# Interface mutations in a minibinder against YbeY

The target is endoribonuclease YbeY from Bifidobacterium adolescentis.

Target sequence: MSVEVTNETAWQIDGKIFSDLGVWVMSQMRVSTQSDLTIMFVDPDPIAQLHMRWMNLEGPTDVMSFPMDELRPGDGGTEMEGVLGDIVLCPWVAAQQALAAGHSTMEEMMLLTIHGILHLLGYDHVTPEQERQMFGLQRQLLLTFFALRQGAGARATLPAGTPDALAEWDREHAAGGKTAK

Starting binder sequence: MSPDEYRRIRRALHRIFIKLLLEVPQADAETIRRLLVARSQPYLREPEIARNFDAEFDLLWRRFRDRLRR

In silico complex, binder last:
Amino acid sequence: MSVEVTNETAWQIDGKIFSDLGVWVMSQMRVSTQSDLTIMFVDPDPIAQLHMRWMNLEGPTDVMSFPMDELRPGDGGTEMEGVLGDIVLCPWVAAQQALAAGHSTMEEMMLLTIHGILHLLGYDHVTPEQERQMFGLQRQLLLTFFALRQGAGARATLPAGTPDALAEWDREHAAGGKTAK
Amino acid sequence: MSPDEYRRIRRALHRIFIKLLLEVPQADAETIRRLLVARSQPYLREPEIARNFDAEFDLLWRRFRDRLRR
């Protein structure tokens, strides 16, 4: 399985952490090792145009999922394979949400990456039960990912990205924007 | 071609498609299709890719219109 990371922004983003996260989540969800994913980081204007065009909502959003093969989680007897799709993620919106939530921009971006992968696998959060299942699974996956990295060699600091660049970016772009959900 | 090679090429085409949607967000399906063809010439030299291209594009466009999620 292959997870490619593309950064179309000026943010300094450690692509390896996100590719490792993507591979790990797909493996935990029992997606075939012959499955592929792309993660794209984009600026607010491009994603805002897609958000308006395809969802009729103004402003940028945090993440959008673009499925290709409509894969589903494995059930222990059959693995689905193919191209999962693309996750398009806006670091600027993630930074605003992270500030409001009281955690780092990198942690928010990792949660949004997991969120996007679960959407590509057919999860949704339209009902309260779906929301509880999906958001509970997101948190469990993220916490387990961090625990495994701490056990794997003590490089277990949460990725903060480039702290000075992120902090300056946050200050320069702290103007109001529409928060997704 | 092998199933793995075919899948890798489909992934590349999907990435170019998403990049086009980001670059020209107001373009209609015909415009995106033409731009995708122009940017995908090396892949379209493969007969299997070329043969399936229009069906794959129509499927992608329908999915994004009907099933995009955030």
């Amino acid at each position: 399985m292959s997870v490619e990371v593309t950064n179309e922004t000026a943010w300094q983003i450690d692509g390896k952490i996100f590719s490792d996260l993507g591979v790990w989540v797909m493996s935990q969800m029992r997606v075939s090792t012959q499955s592929d994913l792309t993660i794209m980081f984009v600026d607010p204007d491009p994603i805002a145009q897609l958000h308006m065009r395809w969802m009729n909502l103004e402003g940028p959003t945090d993440v959008m999922s673009f499925p290709m093969d409509e894969l589903r989680p494995g059930d222990g007897g059959t693995e689905m394979e193919g191209v999962l799709g693309d996750i398009v993620l806006c670091p600027w919106v993630a930074a605003q949400q992270a500030l409001a939530a009281g955690h780092s921009t990198m942690e928010e971006m990792m949660l949004l990456t997991i969120h996007g992968i679960l959407h590509l696998l057919g999860y949704d959060h339209v009902t309260p039960e779906q929301e509880r299942q999906m958001f509970g699974l997101q948190r469990q996956l993220l916490l387990t990912f961090f625990a495994l990295r701490q056990g794997a060699g003590a490089r277990a600091t949460l990725p903060a990205g480039t702290p000075d660049a992120l902090a300056e970016w946050d200050r320069e772009h702290a103007a109001g924007g529409k928060t997704a959900k | 071609m092998s199933p793995d090679e075919y899948r890798r090429i489909r992934r590349a085409l999907h990435r170019i498609f998403i990049k086009l949607l980001l670059e020209v967000p107001q373009a209609d399906a015909e415009t995106i299709r033409r731009l995708l063809v122009a940017r995908s010439q090396p892949y379209l030299r493969e007969p299997e890719i070329a043969r399936n291209f229009d069906a794959e594009f129509d499927l992608l466009w329908r999915r994004f219109r009907d099933r995009l999620r955030r």

All structures and outcomes described here are computed predictions, plausible but untested by experiment.

## The C-terminal end and the middle of helix 1

The first variant combines the binder mutations R67->N, in helix 3, and R69->Q, in the tail. R67 forms a salt bridge with target E70, while R69 meets target S65, H119 and D124. Predicted binding is essentially unchanged, so the starting design remains the parent sequence. N67 rests against target P67 and Q69 finds no steady partner, suggesting that these arginines' salt bridges are dispensable.

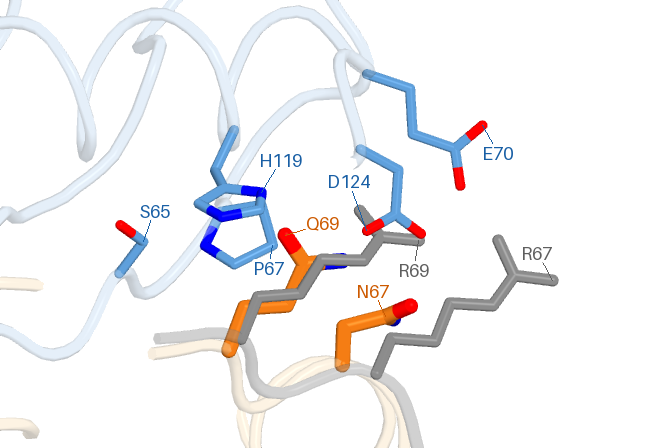
R67->N and R69->Q near target S65, E70 and D124, with old side chains gray, new ones orange and target residues blue. Throughout, dashed lines are the polar contacts of just the one model drawn; a bond that most other predictions lack is treated as absent in the text.

The next variant pairs I18->V in helix 1 with R70->V at the terminus. I18 contacts target M40, F66 and D86, and R70 touches target M55 and H119. Predicted affinity increases, and both mutations are kept. V70 adds packing with target M64 and a backbone hydrogen bond to H115, while binder L21 gains contact with target L50 and F66. Closer nonpolar packing may be responsible, though neither mutation can be credited alone.

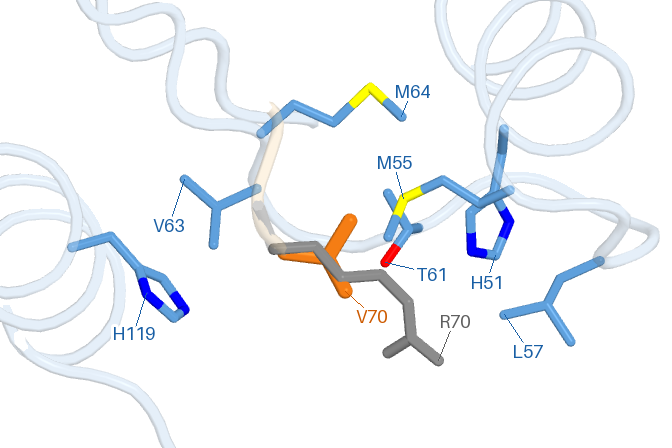
R70->V beside target M55, M64 and H119.

L21->F and L68->G replace two leucines, the first lying against target L50 and F66, the second against target M55, M64 and F66. This variant comes out far behind in the prediction and is dropped. It cannot be placed reliably on the target. Glycine may leave a hydrophobic patch uncovered, phenylalanine may crowd its neighbours, or both.

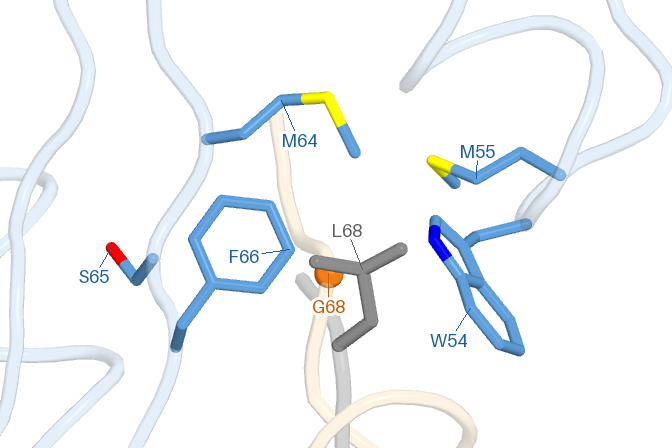
L68->G with target W54, M64 and F66.

L22->D alters a helix 1 residue nestled among target P46, L50 and V88. Predicted binding is much weaker, and leucine stays. No dependable binding arrangement emerges, probably because burying a carboxylate among nonpolar groups strips away its water without compensation.

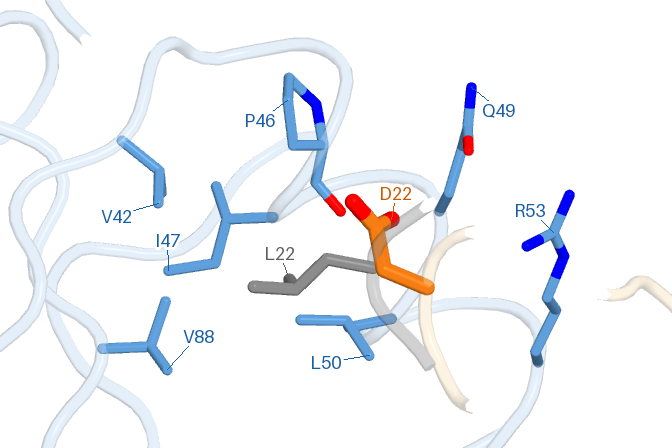
L22->D among target P46, L50 and V88.

H14->K replaces a histidine that fits against target F66, M68 and G85 and hydrogen-bonds to D86. Predicted affinity decreases sharply, so the parent sequence stands. Of those partners, lysine retains only M68. Positive charge apparently cannot substitute for the ring's shape and hydrogen-bond geometry.

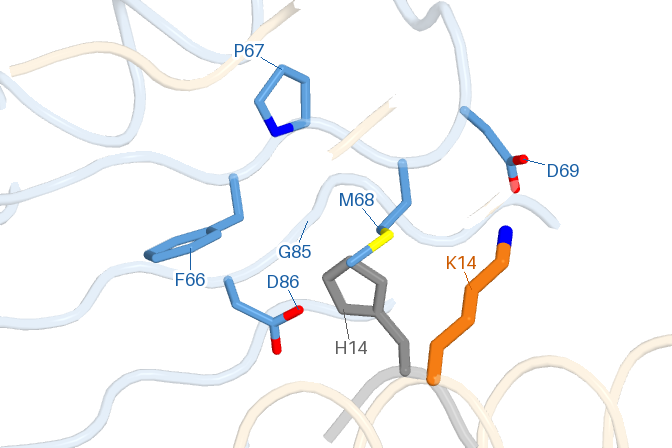
H14->K near target F66, M68 and D86.

## The contact face of helix 3

R63->N changes an arginine that forms salt bridges with target D69 and E70 and hydrogen-bonds to the backbone of M68. The mutation is predicted to strengthen binding and joins the parent sequence. Asparagine preserves that hydrogen bond and lies against target P67 and M68. A short amide may make the bond at a lower cost in flexibility.

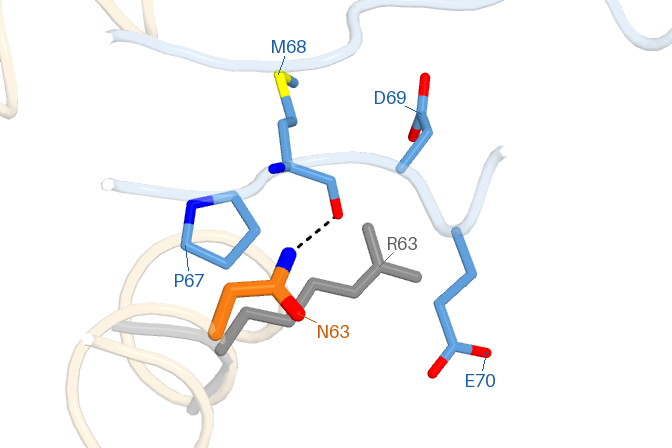
R63->N beside target P67, M68, D69 and E70.

Next door, F64->V replaces a ring touching target L50, W54 and F66. The variant comes out ahead in the prediction and is carried forward. Valine still reaches W54 and F66, and binder N63 gains a hydrogen bond to the target P67 backbone. Less bulk may let the helix sit more snugly.

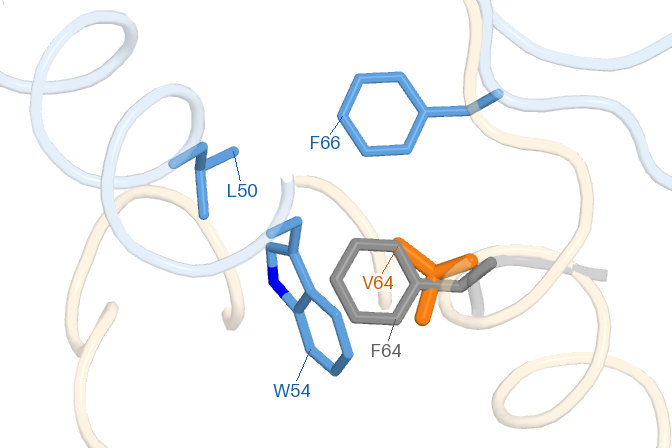
F64->V facing target L50, W54 and F66.

## Along helices 1 and 3

R7->E and R67->P arrive together. R7, early in helix 1, hydrogen-bonds to target Q34 and pairs with D36, while R67 contacts target P67 and M68. The result is far inferior by the score and is set aside. The binder shifts, leaving E7 only grazing target M68. Repulsion from target D36 and E81 could contribute, as could distortion of helix 3 by proline.

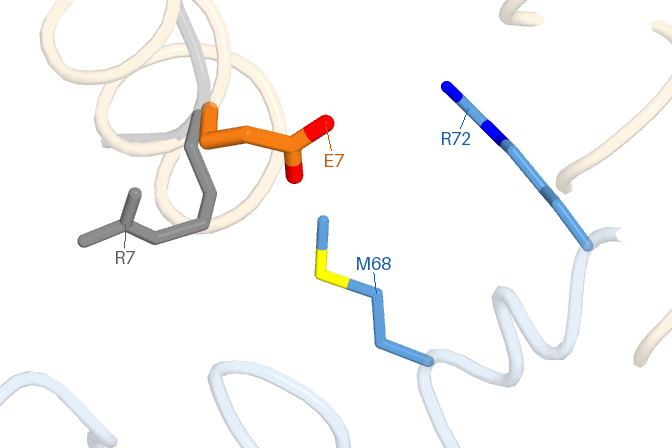
R7->E with target M68 and R72, the old binder overlaid on the new pose.

R11->A shortens a residue that hydrogen-bonds to target S2 and forms salt bridges with E4 and D36. Predicted binding is stronger, and alanine is adopted. It sits against target D36 and V83, while binder R15 now packs against target E4 and hydrogen-bonds to T38. Removing one of several clustered arginines may allow a neighbour to settle.

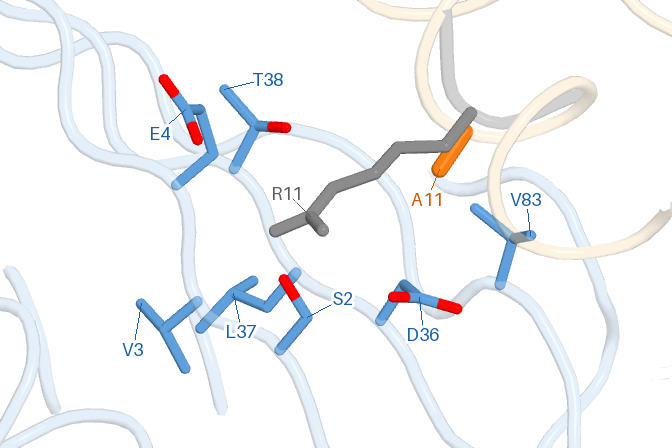
R11->A near target E4, D36, T38 and V83.

L21->M and L60->M exchange leucines that touch target L50 and M68, respectively. The pair is superior by the score and enters the parent sequence. Both contacts persist, and binder M21 also reaches target W54. Methionine's length and flexibility may suit this surface, although the two contributions are not separated.

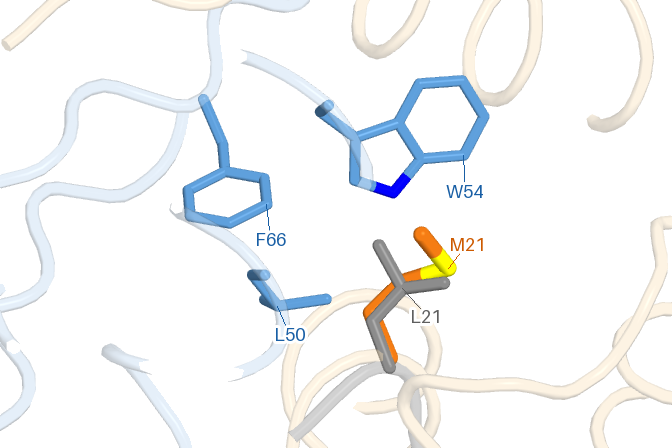
L21->M with target L50, W54 and F66.

R7->P and R67->M remove the arginine engaging target Q34 and D36 and the one engaging target P67, M68 and E70. They are predicted to weaken binding greatly, and neither is kept. P7 merely brushes target D36 and V83, while M67 lies against target W54, M64 and F66. Both variants lacking R7 fare badly, whereas one carrying R67->N is tolerated. This points to R7, but each of the two also mutates position 67 and puts proline into a helix.

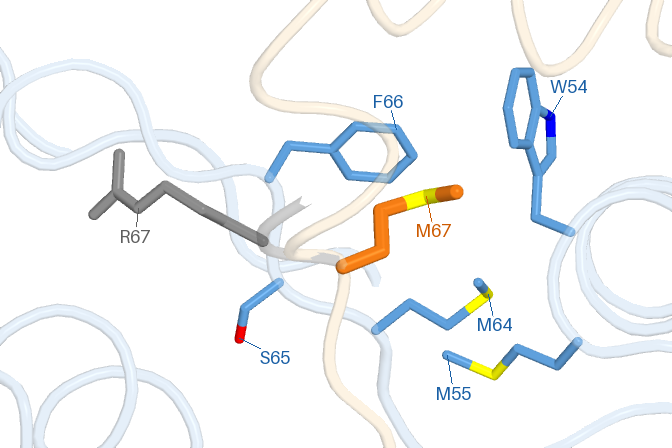
R67->M with target W54, M64 and F66, the old binder overlaid on the new pose.

R8->N affects a residue in only marginal contact with target D36. The prediction hardly moves, and R8 remains. Asparagine is equally peripheral, which probably explains the indifference.

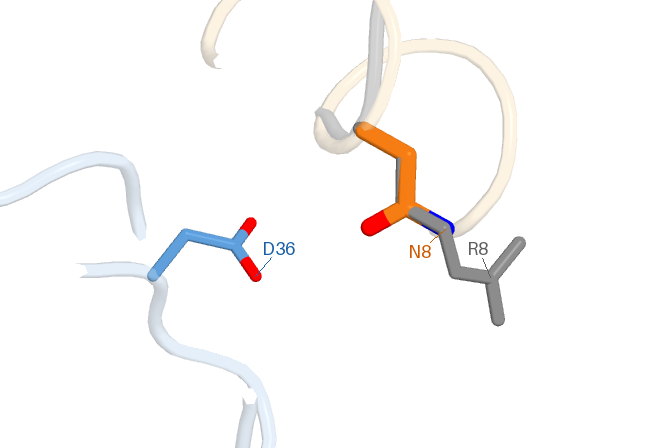
R8->N near target D36.

L22->F enlarges the side chain facing target P46, L50 and V88. Predicted affinity holds about level, leaving the parent sequence in place. The ring additionally reaches target V42, I47 and F66, but binder M21 loses target L50, so gains and losses may cancel.

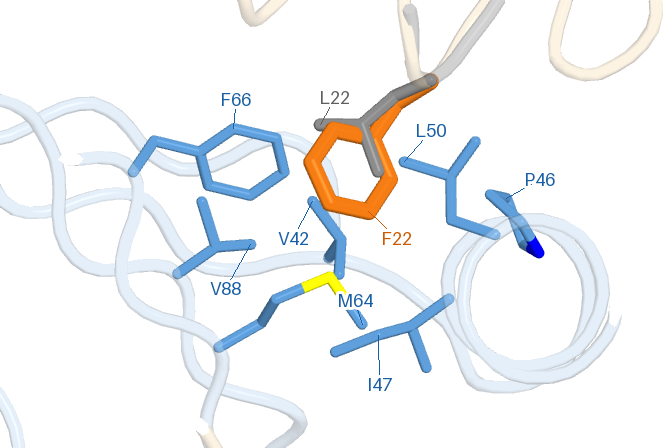
L22->F among target V42, I47, L50 and F66.

## The tail beside the target's histidines

R69->M replaces the salt-bridge partner of target D124, which also touches target S65 and H119. Predicted binding is comparable, and the mutation is not retained. Methionine keeps the backbone hydrogen bond to S65 and the packing against H119. As with glutamine earlier, losing the charge seems to matter little.

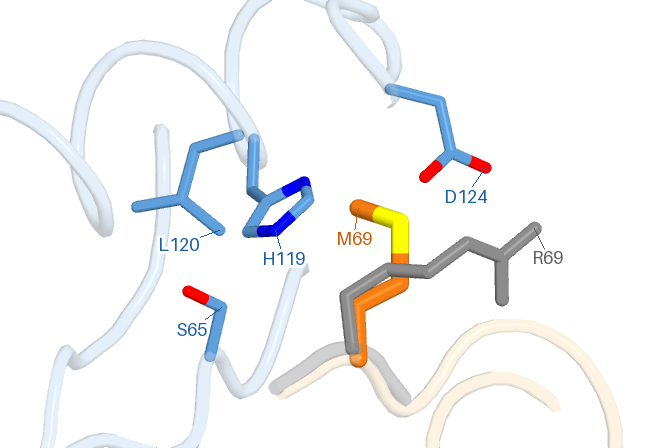
R69->M beside target S65, H119 and D124.

V70->M lengthens a side chain resting on target M55, T61 and M64. The variant roughly ties with the parent sequence in the prediction, so valine stays. Methionine preserves the backbone hydrogen bonds to target H115, H119 and H125 and adds contact with H51. The contacts do not explain why this brings no advantage.

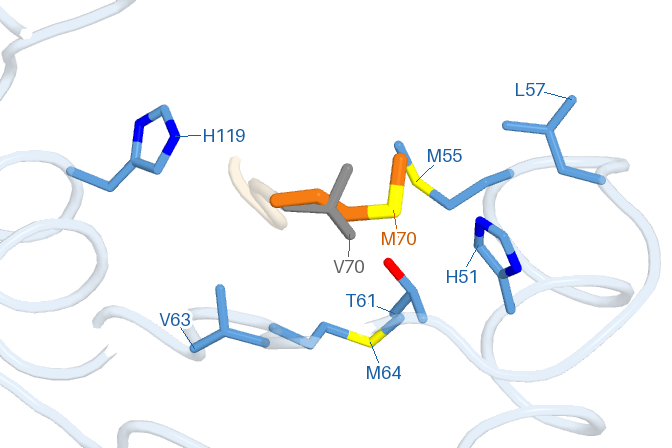
V70->M near target H51, M55, T61 and M64.

## The interface as a whole

The best design carries R11->A, I18->V, L21->M, L60->M, R63->N, F64->V and R70->V. Its interface is modelled with confidence, and its predicted binding is far stronger than that of the starting design.

Final sequence: MSPDEYRRIRAALHRIFVKLMLEVPQADAETIRRLLVARSQPYLREPEIARNFDAEFDLMWRNVRDRLRV

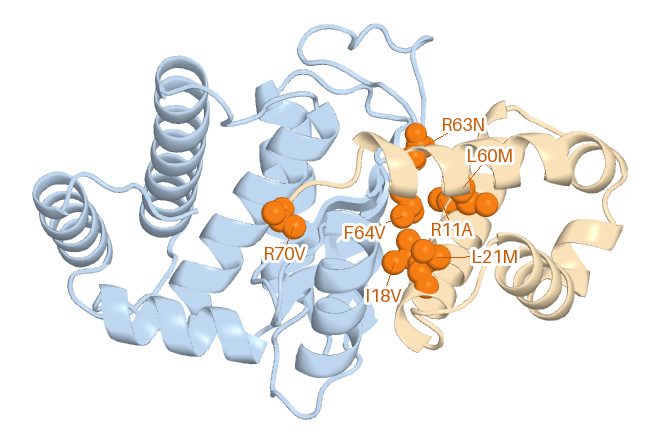
The final complex, with the target pale blue, the binder pale orange and mutated side chains as orange spheres.

The predictions favor a binder that covers the target's hydrophobic surface around L50, W54, M64 and F66 with moderately sized nonpolar side chains: valine at binder positions 18, 64 and 70, methionine at 21, leucine at 68, and leucine or phenylalanine at 22. Support for positions 18, 21, 68 and 70 comes largely from paired mutations.

Around this core, they favor histidine at 14 for target D86, asparagine at 63 for the target backbone, a small residue at 11, and probably arginine at 7 for target Q34 and D36. Binder positions 8 and 69 appear tolerant, and salt bridges from 11, 63 and 69 seem unnecessary. The predictions disfavor aspartate at 22 and lysine at 14 and, less certainly, glycine at 68, phenylalanine at 21, glutamate at 7 and proline in either contacting helix.